Interviewer: A tyrosine in a loop is the only aromatic residue at this site, which lies on a response regulatory domain-containing protein from Gammaproteobacteria. The binder is a 63-residue minibinder.

The target sequence is: MDLKNEKLILVVDDDVDTLEIAALLLSDIGYAVVTAADAQEALEHIDTYPGIDLLFTDLQMPGMLDGYGLISYLRSNGNNVPAILTSGLGRSPNGLPERTIFLSKPYTRGGLVQQIETFVGH

The starting binder is: MTEKEILEEIKKKGMSPEEAVDYLFDLLEFYWRKREEDPNSPEVVEVIKVLKELLRIYMPLLQ

The two are predicted to dock like this:
């Protein structure tokens, strides 16, 4: 896998600014991006786009599932998509789901590249 | 910072599209951090909006 790739990232965040910032950064790095404002929309995209390579979700969001809950739900249903769980100013939750790492907001372009390549790339 | 000031700096420094995108992301990181410190600052909210719009203009130039 090279830096120039066609991997698809699903970004989930109810904060419009943060959602758009993440999409811009990931697109600049070379990823295809689909966005969702909550867990319900994220699950619809997961059903729609079978080739999602990374779930990039905010921890705190309204609705039936927060980001941790979304990842846990996917794991319970046998979906092991790599996940990055983000949160502003907070610490990582105790006991992350499998194939999940934590990333504090705000993140930088360089920090995001490092985390994604370490986690899902070579 | 205003849109005009940002564009003037890009022009003054003779930035390539790649340099401009890097500059805009650096500013975006700075103001995004400021938003964490003061979530309701009208100036910070407006600058973030401007930066997102400028990135949408400049990023396609990188192809």
């Amino acid at each position: 896998m090279d830096l120039k790739n066609e991997k698809l990232i699903l970004v989930v965040d109810d904060d419009v600014d943060t959602l758009e910032i993440a999409a811009l950064l990931l697109s600049d790095i070379g990823y295809a991006v689909v966005t969702a404002a909550d867990a319900q929309e994220a699950l619809e995209h997961i059903d729609t786009y079978p080739g999602i390579d990374l779930l990039f979700t905010d921890l705190q969001m309204p609705g039936m599932l927060d980001g941790y809950g979304l990842i846990s739900y996917l794991r319970s249903n046998g979906n092991n998509v790599p996940a990055i769980l983000t949160s502003g100013l907070g610490r990582s939750p105790n006991g992350l789901p499998e194939r999940t790492i934590f990333l504090s907001k705000p993140y930088t372009r360089g920090g995001l590249v490092q985390q994604i390549e370490t986690f899902v790339g070579h | 910072m205003t849109e005009k000031e940002i564009l003037e700096e890009i022009k003054k420094k003779g930035m390539s599209p790649e340099e401009a995108v890097d500059y805009l992301f650096d500013l975006l990181e700075f103001y995004w951090r400021k938003r964490e410190e003061d979530p309701n600052s009208p100036e910070v909210v407006e600058v973030i909006k401007v930066l997102k719009e400028l990135l949408r203009i400049y990023m396609p130039l990188l192809q």

How do they meet?

Designer: Every structure and outcome here is computed, not measured. That tyrosine, Y107, follows K105 and P106 in the target's loop. Nearby, a target helix presents hydrophobic I21, L24 and L25 among acidic D17, E20 and D28. The binder lays its second and third helices across this surface. Each mutant is compared with the working design, meaning the best one so far.

Interviewer: Would L28V be worth keeping?

Designer: No, predicted binding declines sharply. L28, on the binder's second helix, rests against target I21, and with valine there is no reliable bound arrangement. Valine is shorter and less suited to a helix, so it may fail to reach that hydrophobic partner.

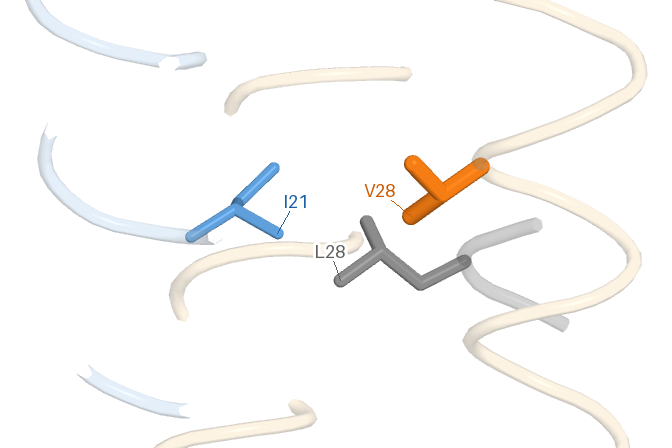
L28V beside target I21, with the old side chain gray, the new one orange and the target's residues blue. In every panel, a dashed line is a polar contact in that particular model; a bond that most other predictions lack is treated as absent in the text.

Interviewer: Does L28I help or damage the interface?

Designer: Binding is predicted to suffer. Isoleucine still meets target I21, but binder F25, E29 and E36 lose touch with target L24, T108 and P106, respectively. Both isoleucine and valine branch next to the backbone, which suggests that leucine's shape helps seat the helix. L28 stays.

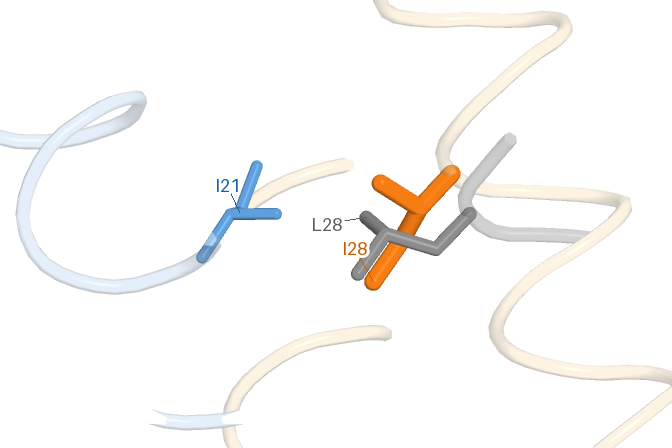
L28I beside target I21.

Interviewer: Does R35Y improve binding?

Designer: No, the prediction is roughly neutral. R35, on the second helix, forms salt bridges with target D15 and D17. Tyrosine instead hydrogen-bonds to D15 and lies against it and target T18, while binder E36 gains contact with target K105. The trade looks even, and R35 stays.

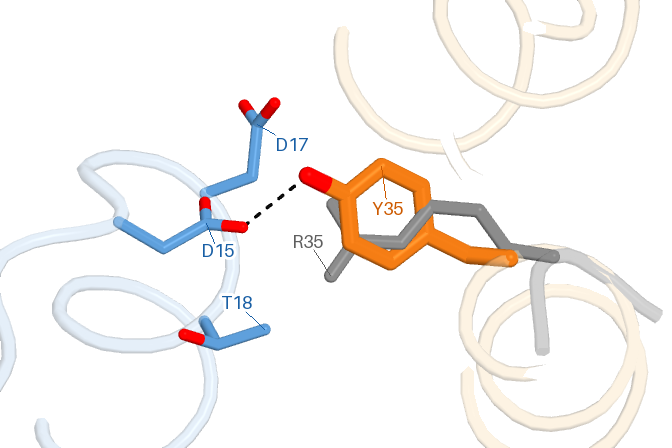
R35Y with target D15, D17 and T18.

Interviewer: Is the R33F+K52I+R56K mutant a stronger binder than the working design?

Designer: Yes, it is predicted to be stronger, and it becomes the working design. On the third helix, K52 gives up salt bridges to target D17 and E20. Isoleucine nestles against both, keeps target L24 and adds I21. Binder K49 now pairs with D17, while R35 lets go of it. K56 preserves the bridge to target E20, and F33, on the second helix, preserves the contact with target P106. Better hydrophobic coverage is a plausible cause, but no single edit can take the credit.

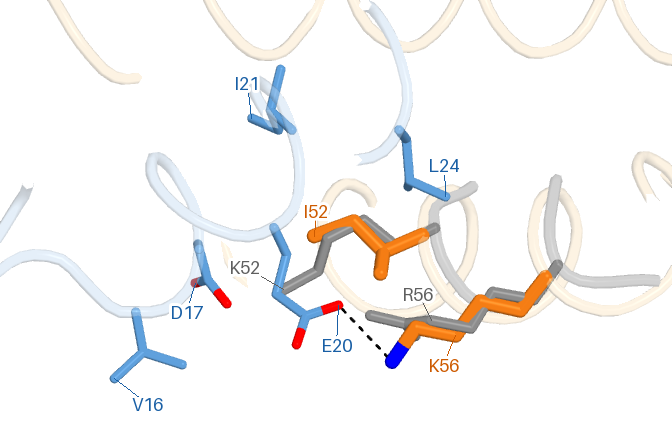
K52I and R56K with target D17, E20, I21 and L24.

Interviewer: Is binding enhanced by W32Q?

Designer: No, modelled binding is diminished. From the second helix, the tryptophan spans target I21 and the loop residues K105, P106 and Y107. Glutamine retains only I21, probably because it lacks the broad ring that covers helix and loop together. W32 stays.

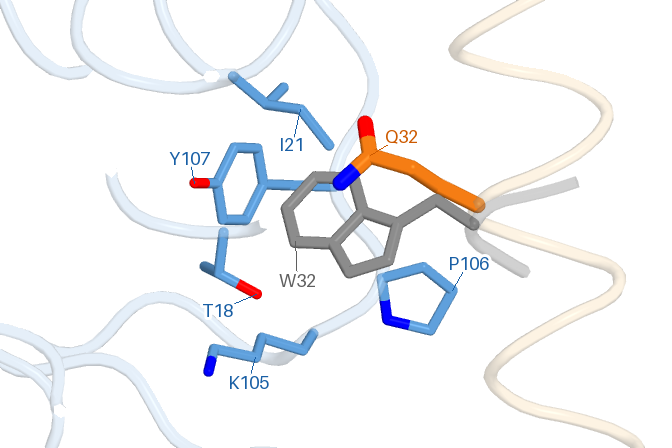
W32Q with target I21, K105, P106 and Y107.

Interviewer: If the working design acquires E36L, which way does binding move?

Designer: Downward, by the prediction, so the edit is dropped. E36, on the second helix, touches target P106, and leucine touches K105 as well. The contacts don't explain the decline, though a bulky, branched side chain may sit awkwardly against the loop.

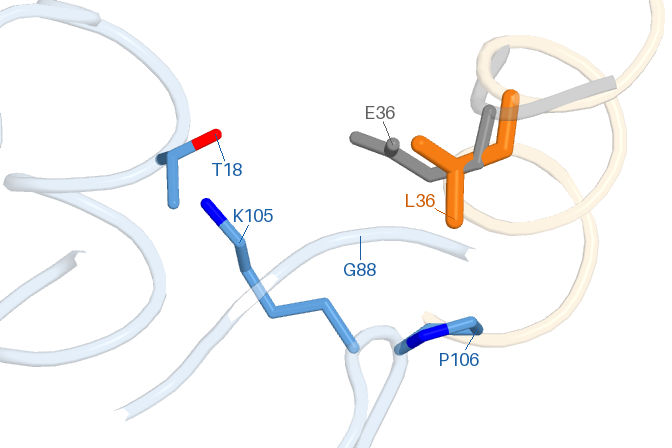
E36L with target K105 and P106.

Interviewer: Would E18R be worth adopting?

Designer: Yes, predicted binding improves, and the edit is carried forward. E18, on the second helix, has no lasting contact with the target, whereas arginine forms a salt bridge with target D28. That apparently outweighs the like charges that come close, binder R18 to target R109 and binder D22 to target D28.

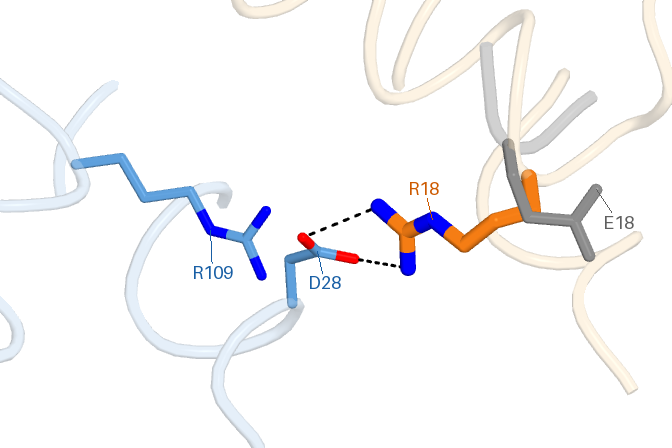
E18R with target D28 and R109.

Interviewer: With R18 in place, can you tell me what W32Q does to the interface?

Designer: Binding is expected to hold this time. Glutamine again keeps target I21 and loses the loop, and binder I48, I52 and M59 slip off target D17, L24 and S27, respectively. Those losses don't account for the neutral result, though the new salt bridge might make the design more tolerant. With nothing gained, W32 stays.

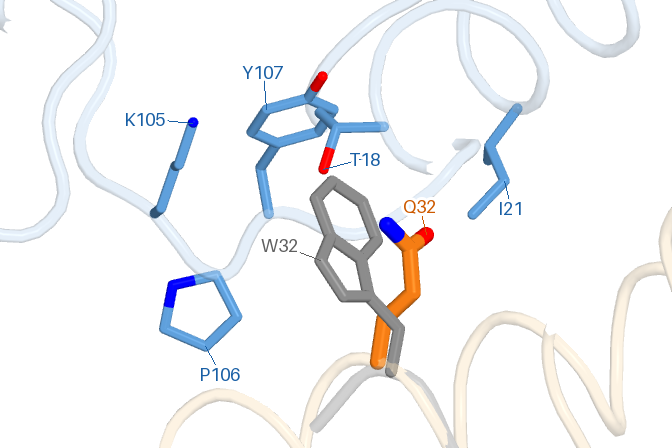
W32Q with target T18, I21, K105, P106 and Y107.

Interviewer: Does R18Q+W32Q+M59R improve binding?

Designer: No, it makes predicted binding far worse. Q18 loses the bridge to target D28, and Q32 loses the target loop. On the third helix, R59 forms its own bridge to D28 but gives up methionine's contact with target L24. Losing the supports at binder positions 18 and 32 together may be too much, although M59R could share the blame. None is kept.

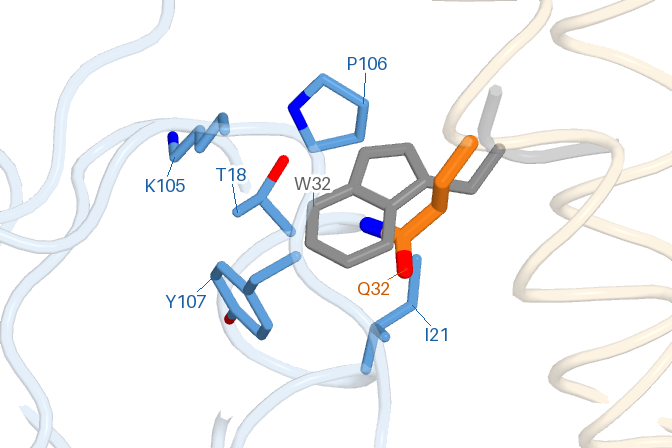
The W32Q edit of this mutant with target I21, K105, P106 and Y107.

Interviewer: Is the F25V mutant a stronger binder?

Designer: No, it is computed to be equivalent. F25, on the binder's second helix, covers target L24, L25 and D28. Valine meets target L25 and R109, and binder E29 gains a hydrogen bond to the backbone of R109, perhaps making up for the missing ring. F25 stays.

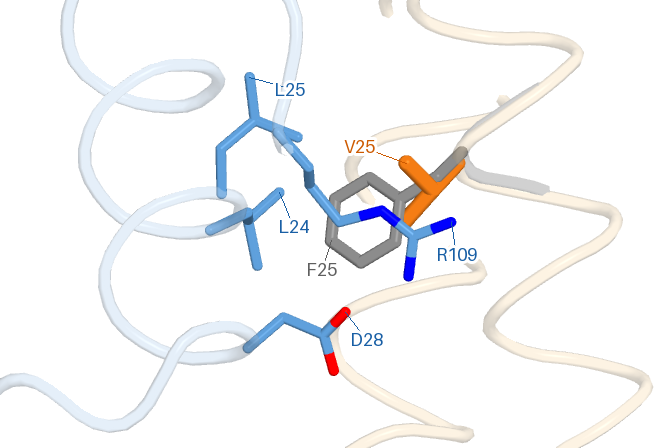
F25V with target L24, L25, D28 and R109.

Interviewer: Does E29R enhance binding?

Designer: No, predicted binding is diminished, so E29 stays. Either side chain leans on target T108 from the second helix. With arginine, however, binder D22 loses its bridge to target R109, and binder F33 and E36 lose target T108 and P106, respectively. A positive charge near R109 may push this stretch away.

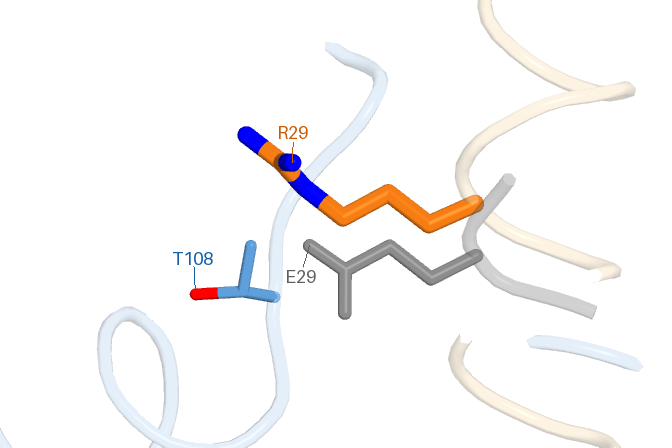
E29R beside target T108.

Interviewer: Suppose the working design acquires F25G. Where does binding go?

Designer: Probably nowhere; the prediction stays flat. Glycine only grazes target R109. Binder E29 gains contact with target L25, hydrogen-bonds to R109's backbone and takes over the R109 salt bridge from binder D22. As with valine, E29 seems to compensate when the ring is gone. The edit is not carried forward.

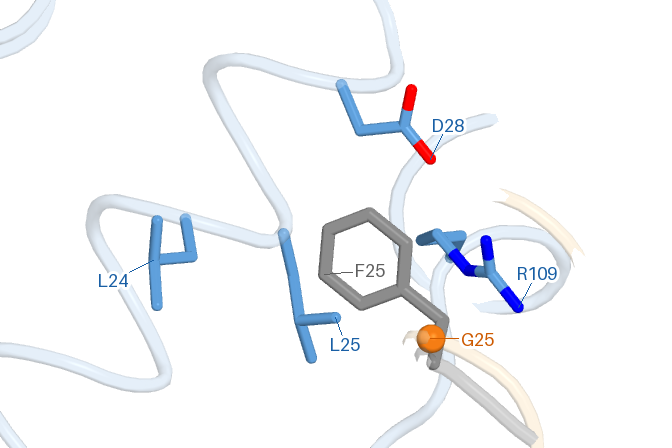
F25G with target L24, L25, D28 and R109.

Interviewer: Would F33Y+R35L+E53L be worth keeping?

Designer: No, modelled binding declines. Y33 keeps target P106 but loses T108. L35 gives up arginine's salt bridge to target D15 and its hydrogen bond to T18. On the third helix, L53 removes a negative charge near target E20 but makes no stable contact. The lost polar bonds at binder position 35 are a reasonable suspect, though the edits can't be separated.

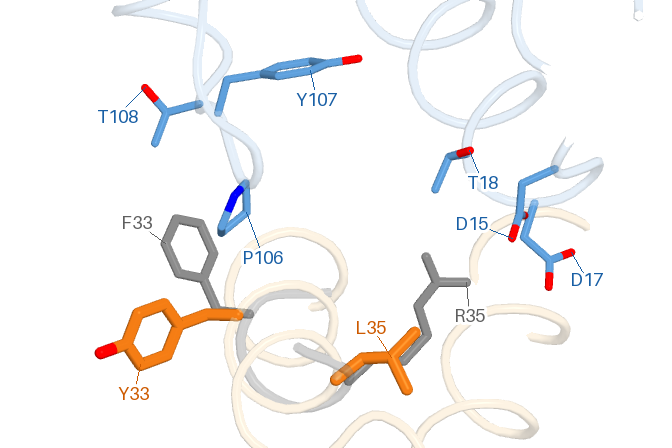
F33Y and R35L with target D15, T18, P106 and T108.

Interviewer: Does R18Y benefit or harm the interface?

Designer: Binding is expected to suffer, so R18 stays. Tyrosine loses the bridge to target D28 and finds no steady partner, while binder F33 and I48 come away from target T108 and D17. Since glutamate also does worse than arginine here, the positive charge probably matters.

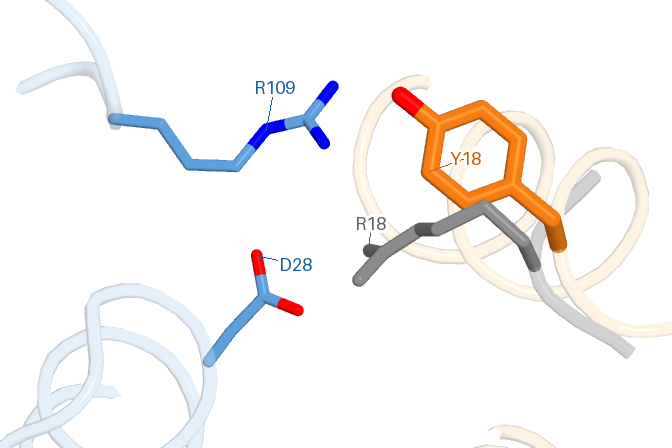
R18Y with target D28 and R109.

Interviewer: Does K49A improve binding?

Designer: No, it is predicted to be about neutral. K49, on the third helix, lies against target D17 and forms a salt bridge with it, and alanine does neither. Surface salt bridges compete with water, which may be why this one adds little. K49 stays.

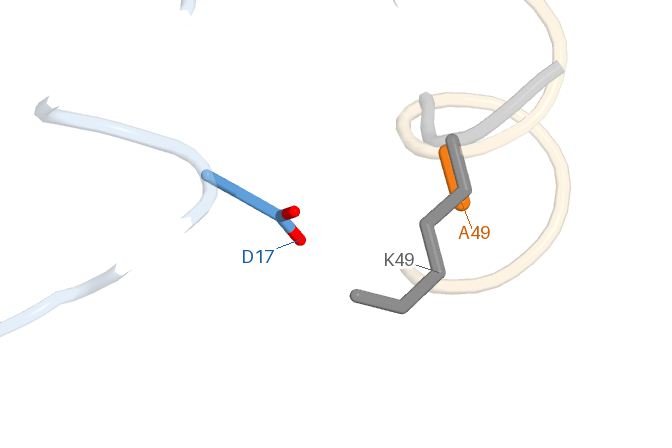
K49A beside target D17.

Interviewer: Is the E36A mutant a stronger binder than the working design?

Designer: Yes, it is predicted to be stronger, and the edit is kept. Alanine touches target P106, as glutamate does. Target R109 is no longer close to binder R18, but it also loses its bridge to binder D22, so the contacts give no clear explanation. Leucine also removes the charge at position 36 yet does worse, which points to small size as the advantage.

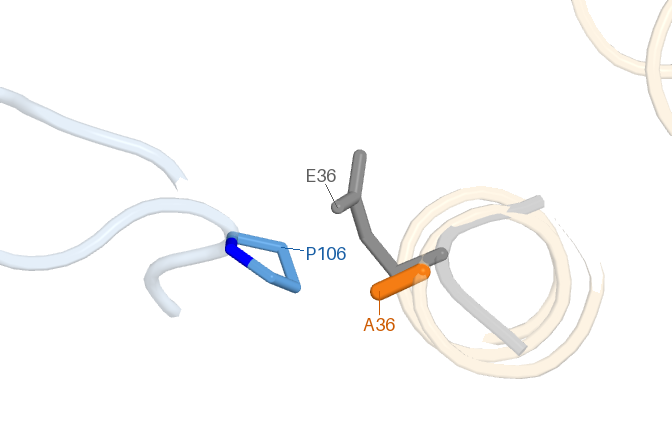
E36A beside target P106.

Interviewer: Which design comes out best overall?

Designer: The one carrying E18R+R33F+E36A+K52I+R56K. It is predicted to bind far better than the start, and its interface is modelled with confidence.

Its sequence is: MTEKEILEEIKKKGMSPREAVDYLFDLLEFYWFKRAEDPNSPEVVEVIKVLIELLKIYMPLLQ

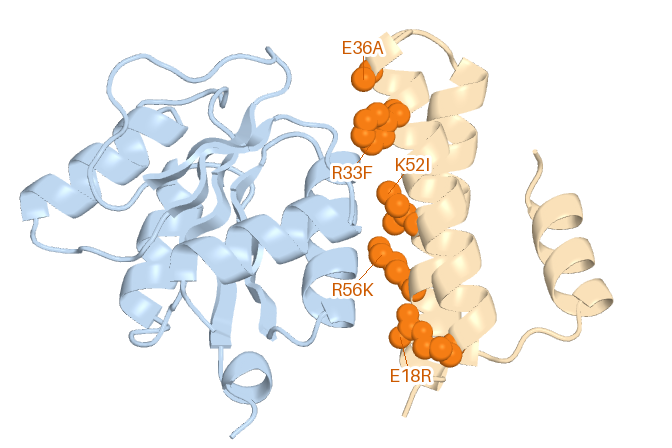
The whole final complex, with the target pale blue, the binder pale orange and the side chains that differ from the start as orange spheres.

Interviewer: What does this target want from a binder?

Designer: The predictions favor hydrophobic cover over target I21 and L24, supplied by binder L28, I52, L55 and M59, with leucine specifically at 28. Against the target loop they favor a small residue at binder position 36 and tryptophan at 32, though the need for that ring depends on the rest of the design. Binder F33, I52 and K56 are supported only as a group.

Around that core, they favor positive side chains facing the target's acids, most clearly binder R18 opposite target D28. Binder K56 pairs with target E20, and position 35 can bond to target D15 through either arginine or tyrosine. Binder positions 25 and 49 tolerate much smaller residues.

On the binder, the predictions argue against valine or isoleucine at 28, arginine at 29, leucine at 36, and giving up the arginine at 18.